# Fitting a minibinder to Holospora BolA

The starting design was a 71-residue minibinder that laid its second and third helices, along with nearby loops, against the transcriptional regulator BolA from Holospora.

Target sequence: MNFTTDSSVTNVVWVHQQLIQAFPGALVTVTDTRKDDQHLSVHIITALFKDVSLIQRHRQVYSALQGETGYRVHALSLCTQTPEEAS

Starting binder: PKLSKSQEARILNLAKDKPGLRNQAKKYIHSINTRNVSKGEIRDVIELLRLMFADDSKIVSKIIAVLKELL

All structures and binding effects here are model predictions, not experimental findings.

On binder helix 2, Tyr28 rested against target Leu54, Ile55 and His58. Along helix 3, Asp44 formed a salt bridge with target Arg59, Val45 covered target Ile55, and Leu48, Leu51 and Met52 gathered around target Tyr62. In the following loop, Asp55 reached target Arg34, His39 and His74.

Each round made replacements in the incumbent, the best design so far. Residues belong to the binder unless labelled as the target's.

## The helical face

Round 1 changed Asp44 to His and Leu48 to Glu, and predicted affinity decreased sharply. The variant could not be placed reliably. It probably suffered from removing the acid paired with target Arg59 while putting a charge where leucine had covered target His58 and Tyr62.

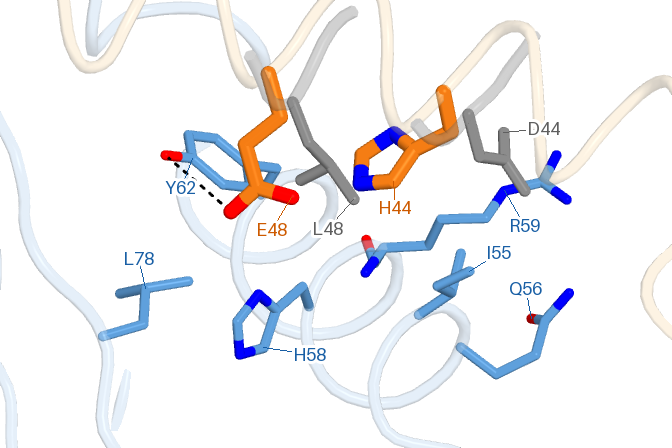
Asp44 to His and Leu48 to Glu near target His58, Arg59 and Tyr62, with old side chains gray, new ones orange and target residues blue. These views use one predicted model apiece and draw its polar contacts as dashes; the text counts only contacts that most of the models share.

Round 2, Tyr28 to Leu with Leu48 to Ile, ranked lower. Leu28 kept only target Leu54, giving up tyrosine's broader packing and its hydrogen bond to target His58. Ile48 added target Ile55, but Met52 left target Tyr62, and new contacts elsewhere apparently did not compensate.

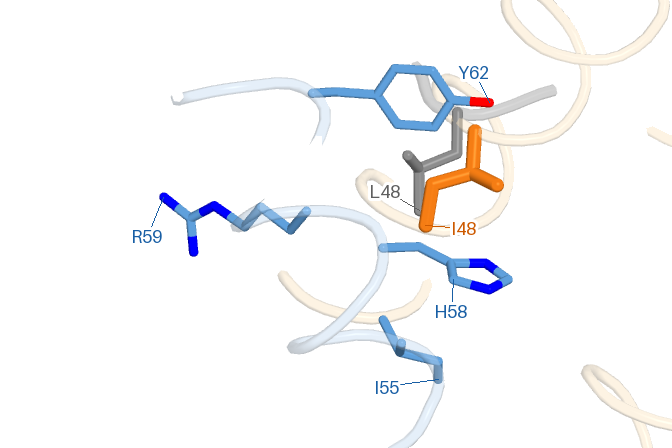
Leu48 to Ile among target Ile55, His58 and Tyr62.

In round 3, Gln24 to Thr, Ser31 to Leu and Leu51 to Ile were predicted to destabilize the complex greatly. Of the original residues, only Leu51 had made substantial contact, with target Tyr62. Isoleucine branches closer to the backbone and may have fitted poorly, but no dependable structure emerged to show the cause.

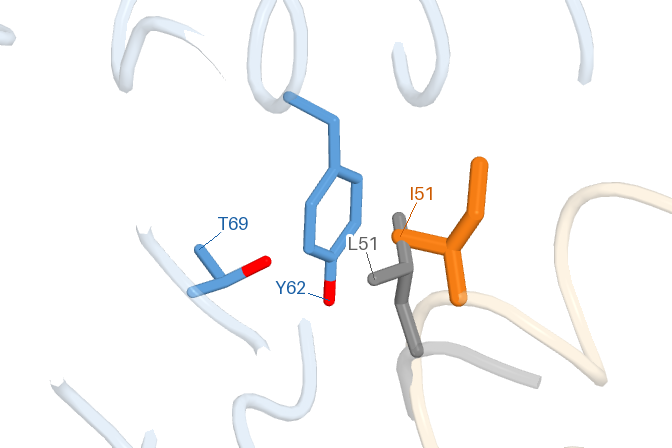
Leu51 to Ile beside target Tyr62 and Thr69.

## Around the loop after helix 3

Round 4 changed Glu47 to Asp and Asp55 to Gly. Predicted affinity increased, making this the incumbent. Position 47 had no lasting contact in either form. Gly55 traded aspartate's salt bridge and hydrogen bonds for a backbone-to-backbone hydrogen bond with target His74. Ala54 gained one too, Phe53 settled against target Ala75, and Gln24 bonded to the backbone of target Leu78. Glycine's flexibility may have let the loop lie closer.

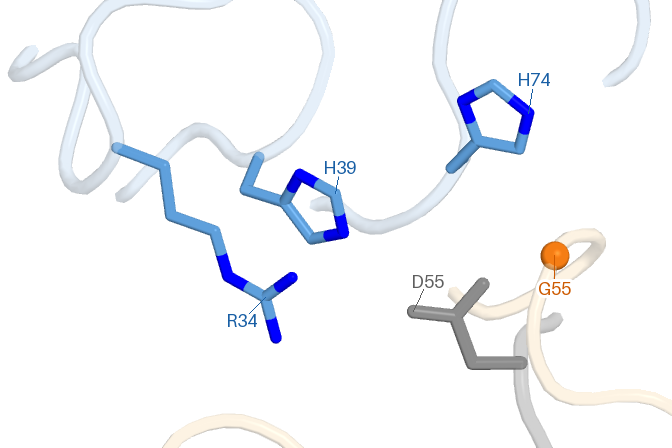
Asp55 to Gly near target Arg34, His39 and His74.

Round 5 brought Gly20 to Glu and Asp56 to Tyr, which were predicted to improve binding and were kept. Both positions had only grazed the target. Now Glu20 formed a salt bridge with target Arg34, while Tyr56 hydrogen-bonded to that arginine and lay against target Ala75. Giving the arginine new partners after the loss of Asp55 plausibly helped.

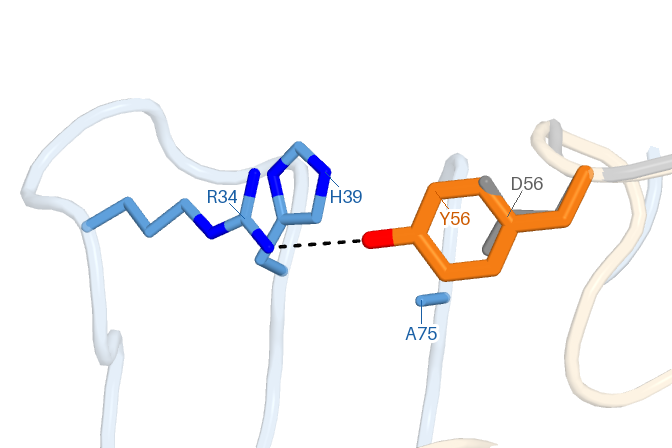
Asp56 to Tyr with target Arg34, His39 and Ala75.

Round 6 combined Lys18 to Asp, Ser31 to Asn and Met52 to Asn. It ranked higher and became the incumbent. Position 18 still lacked a steady partner, and position 31 remained marginal. Asn52 shed methionine's packing against target Tyr62 and Leu78 but kept its backbone bond to target Leu76. Elsewhere, Glu20 gained a hydrogen bond to target Thr33 and Asp44 met target Ile55. The replaced residues' own contacts did not explain the gain.

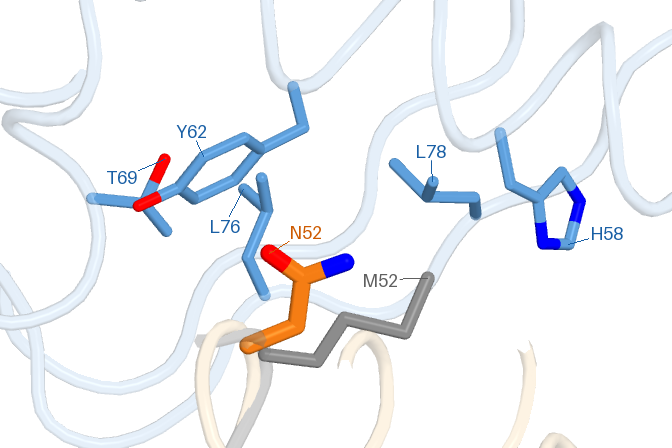
Met52 to Asn near target Tyr62, Leu76 and Leu78.

## Helix 2 and its neighbors

Round 7, Gln24 to Tyr and Gly55 to Leu, produced a far poorer predicted binder. Gln24 had lain against target Ser77 and bonded to the backbone of target Leu78, while Gly55 paired with target His74. Bulkier side chains may have crowded these close approaches, though the variant's placement was uncertain.

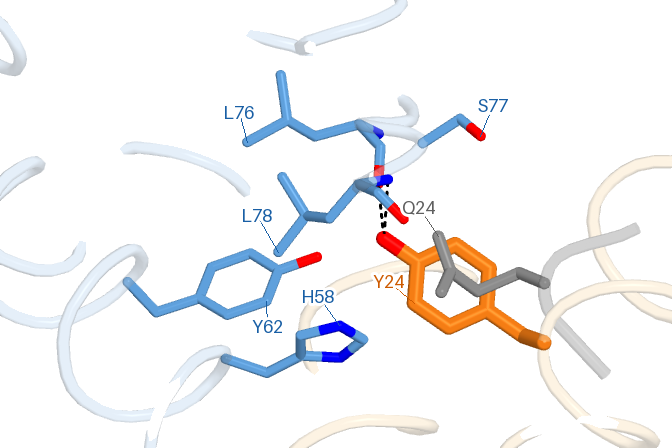
Gln24 to Tyr beside target His58, Ser77 and Leu78.

Round 8 changed Glu20 to Met, Asp44 to Arg and Leu51 to Val, and predicted affinity fell steeply. No convincing bound arrangement was found. The acids facing target Arg34 and Arg59 were both gone, with Arg44 likely repelling the latter, and valine offered less reach toward target Tyr62.

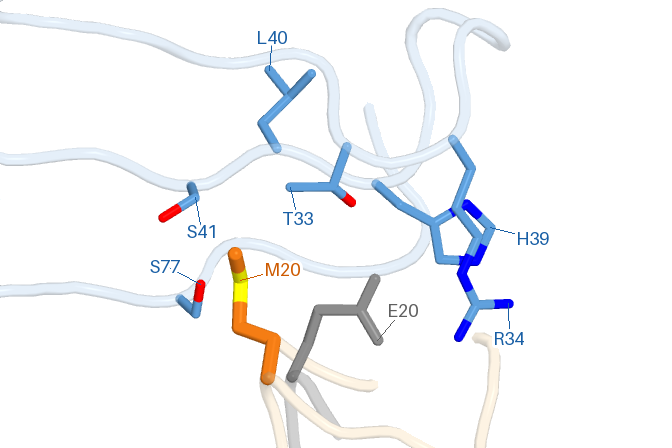
Glu20 to Met, overlaid on the incumbent's pose, near target Thr33 and Arg34.

In round 9, Lys27 to His and Val37 to Ile were predicted to impair binding severely. Lysine had hydrogen-bonded to the backbone of target Leu78, which the shorter histidine only brushed. Position 37 skimmed target Ile55 either way, so the lost bond seemed the likelier cause.

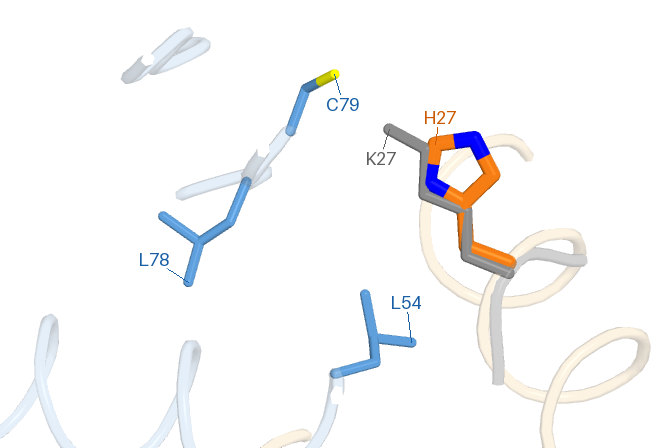
Lys27 to His near target Leu54, Leu78 and Cys79.

## Where helix 3 meets the loop

Round 10 tried Asn31 to Asp and Gly55 to Asp, and ranked far lower. Asp55 kept the backbone bond to target His74 and added packing and another hydrogen bond there, while position 31 stayed peripheral. The contacts did not account for the drop; the cost of partly burying new charges is one possibility.

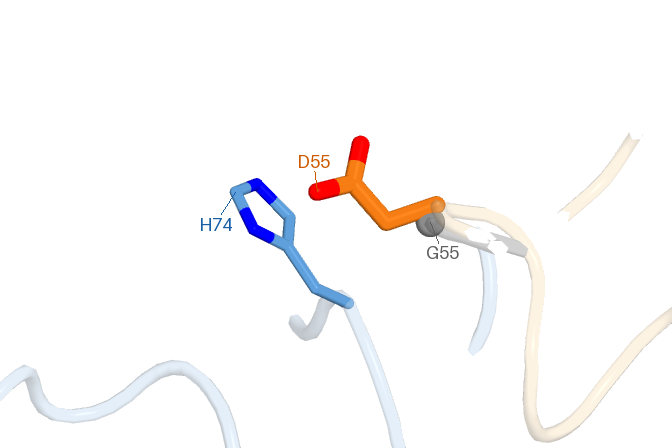
Gly55 to Asp beside target His74.

With Leu48 to Phe and Phe53 to Tyr in round 11, predicted affinity decreased greatly. Both kept their partners, with Phe48 adding target Ile55 and Tyr53 hydrogen-bonding to target Ser77. However, Asp44 lost its packing against target Arg59, suggesting that the ring at 48 disturbed the neighboring fit.

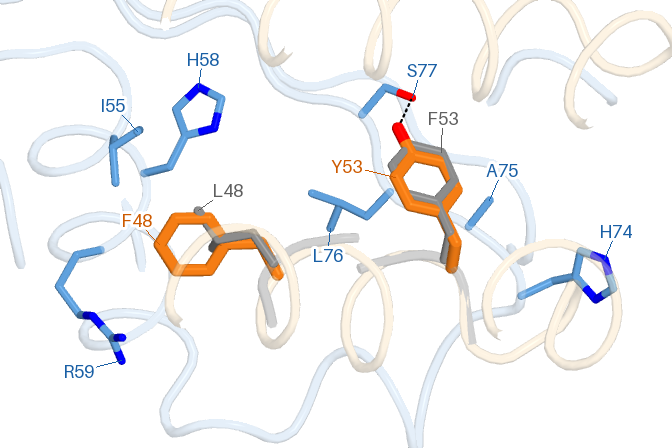
Leu48 to Phe and Phe53 to Tyr with target His58, Arg59, Ala75 and Ser77.

Round 12 changed Phe53 to Ile and Tyr56 to Gly, giving a much poorer predicted binder. Ile53 held target Ala75 but not Ser77. Gly56 lost tyrosine's contacts with target Arg34, His39 and Ala75, and Gly55 lost its backbone bond. The two rings may have both covered the target's strands and steadied the loop.

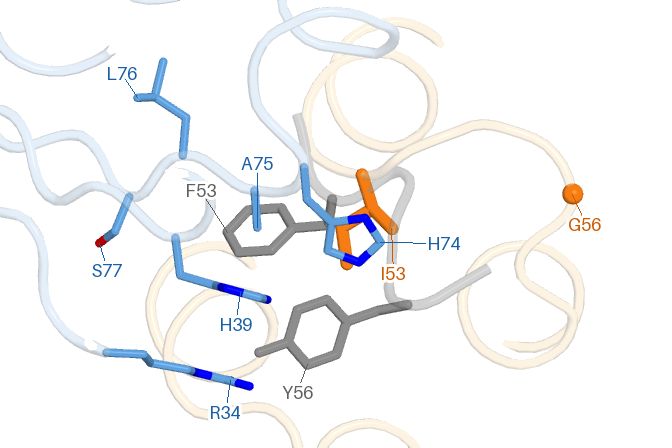
Phe53 to Ile and Tyr56 to Gly near target Arg34, His39, Ala75 and Ser77.

In round 13, Ala54 to Glu and Tyr56 to Met were predicted to destabilize the complex. Glu54 stayed against target Gly70 but lost the backbone bond to target His74. Methionine, lacking tyrosine's flat ring and hydroxyl, made only glancing contacts, and Lys27 lost its bond to target Leu78. Any of these losses could have contributed.

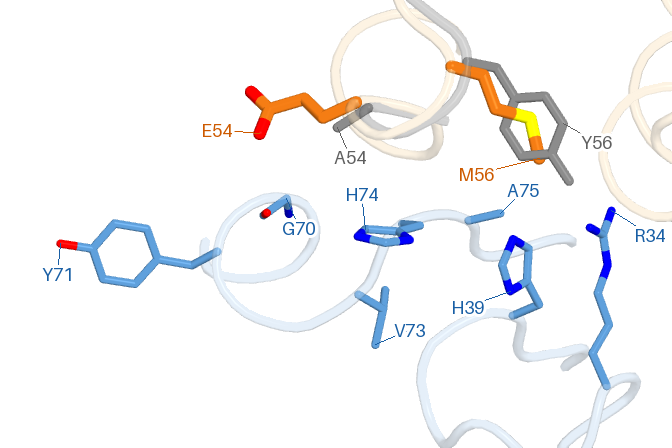
Ala54 to Glu and Tyr56 to Met near target Arg34, Gly70 and His74.

## The target's Arg34 and Tyr62 patches

Round 14, Glu20 to Arg with Arg35 to Gly, ranked lower. Arg20 hydrogen-bonded to target Thr33, His39 and Ser41, but put a positive charge beside target Arg34 where a salt bridge had been. That reversal probably outweighed the gains, even though Asp18 now paired with the target arginine. Gly35 gave up only a faint contact with target Ser53.

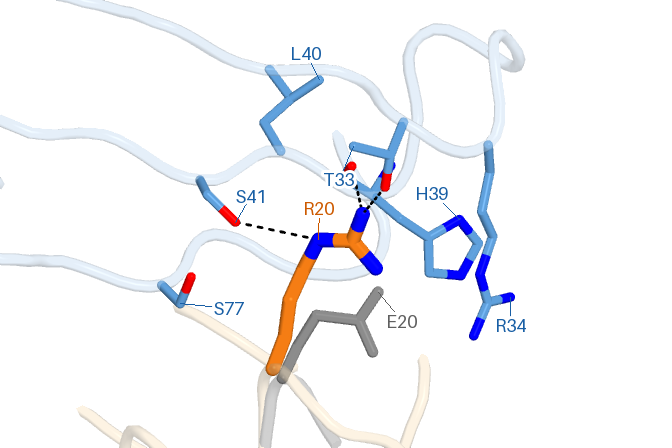
Glu20 to Arg among target Thr33, Arg34, His39 and Ser41.

Round 15 changed Leu48 to Val and Asn52 to Ala, and was predicted to impair binding heavily. Both smaller residues touched target Tyr62, but Val48 left target His58 and Ala52 lost the backbone bond to target Leu76. Ala54's backbone bond vanished too, hinting that the helix end and loop had shifted.

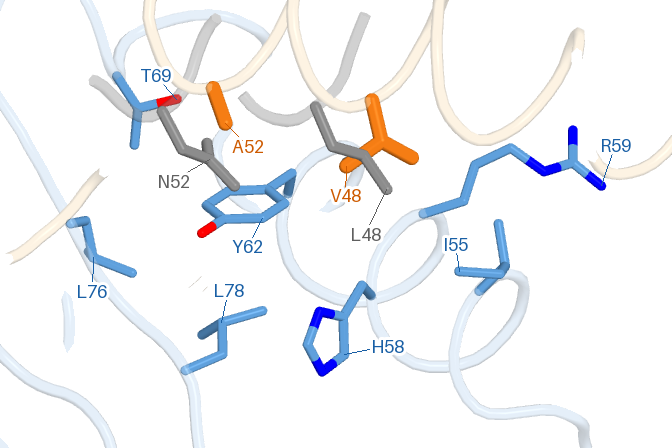
Leu48 to Val and Asn52 to Ala near target His58, Tyr62 and Leu76.

Round 16 paired Glu20 to Trp with Leu51 to Val, and predicted affinity decreased sharply. Tryptophan spread across the target's strands but could not form glutamate's salt bridge to target Arg34, and Tyr56 lost its hydrogen bond to that arginine. Val51 still met target Tyr62 and added a backbone bond to target Gly70. Broader packing seemed a poor substitute for the lost polar pairings.

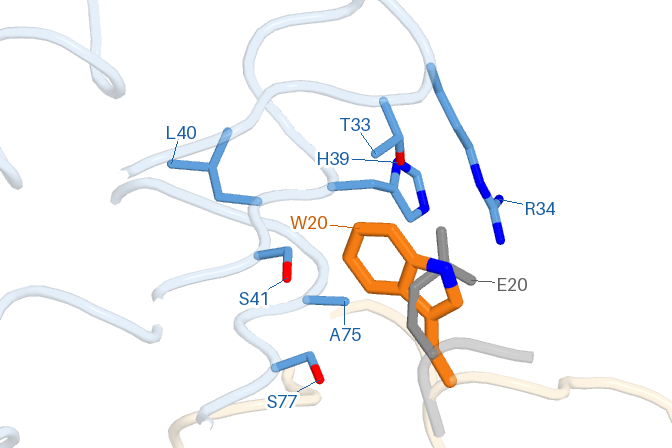
Glu20 to Trp with target Thr33, Arg34, His39 and Ser77.

## The whole interface

The best design was the incumbent from round 6, which ranked far higher than the start and had a confidently predicted interface. It carried Lys18 to Asp, Gly20 to Glu, Ser31 to Asn, Glu47 to Asp, Met52 to Asn, Asp55 to Gly and Asp56 to Tyr.

Final binder: PKLSKSQEARILNLAKDDPELRNQAKKYIHNINTRNVSKGEIRDVIDLLRLNFAGYSKIVSKIIAVLKELL

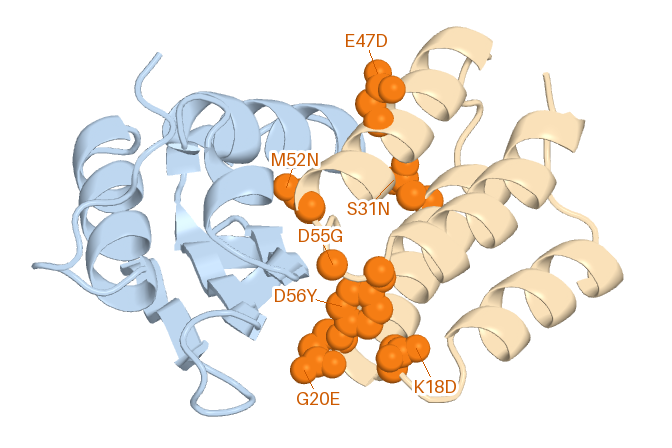
The final complex, with the target pale blue, the binder pale orange and side chains that differ from the start as orange spheres.

Because replacements always came in groups, preferences at single positions are inferences. Against the target's helical face, the predictions favored Tyr28 and a hydrophobic row of Val45, Leu48 and Leu51. They also favored an acid for each of two target arginines: Glu20 for target Arg34 and Asp44 for target Arg59.

Along target His74 to Leu78, they favored hydrogen bonds to the backbone, supplied by the long polar side chains of Gln24 and Lys27 and the main chain of Asn52, Ala54 and Gly55. The preferred loop had small residues at 54 and 55 between the aromatic rings of Phe53 and Tyr56.

The predictions argued against removing or reversing the two acids, putting charge or a different shape at 48, using beta-branched residues at 51, enlarging Gly55 or stripping the loop's rings. Added contacts alone were a poor guide, since several variants gained them and still ranked lower.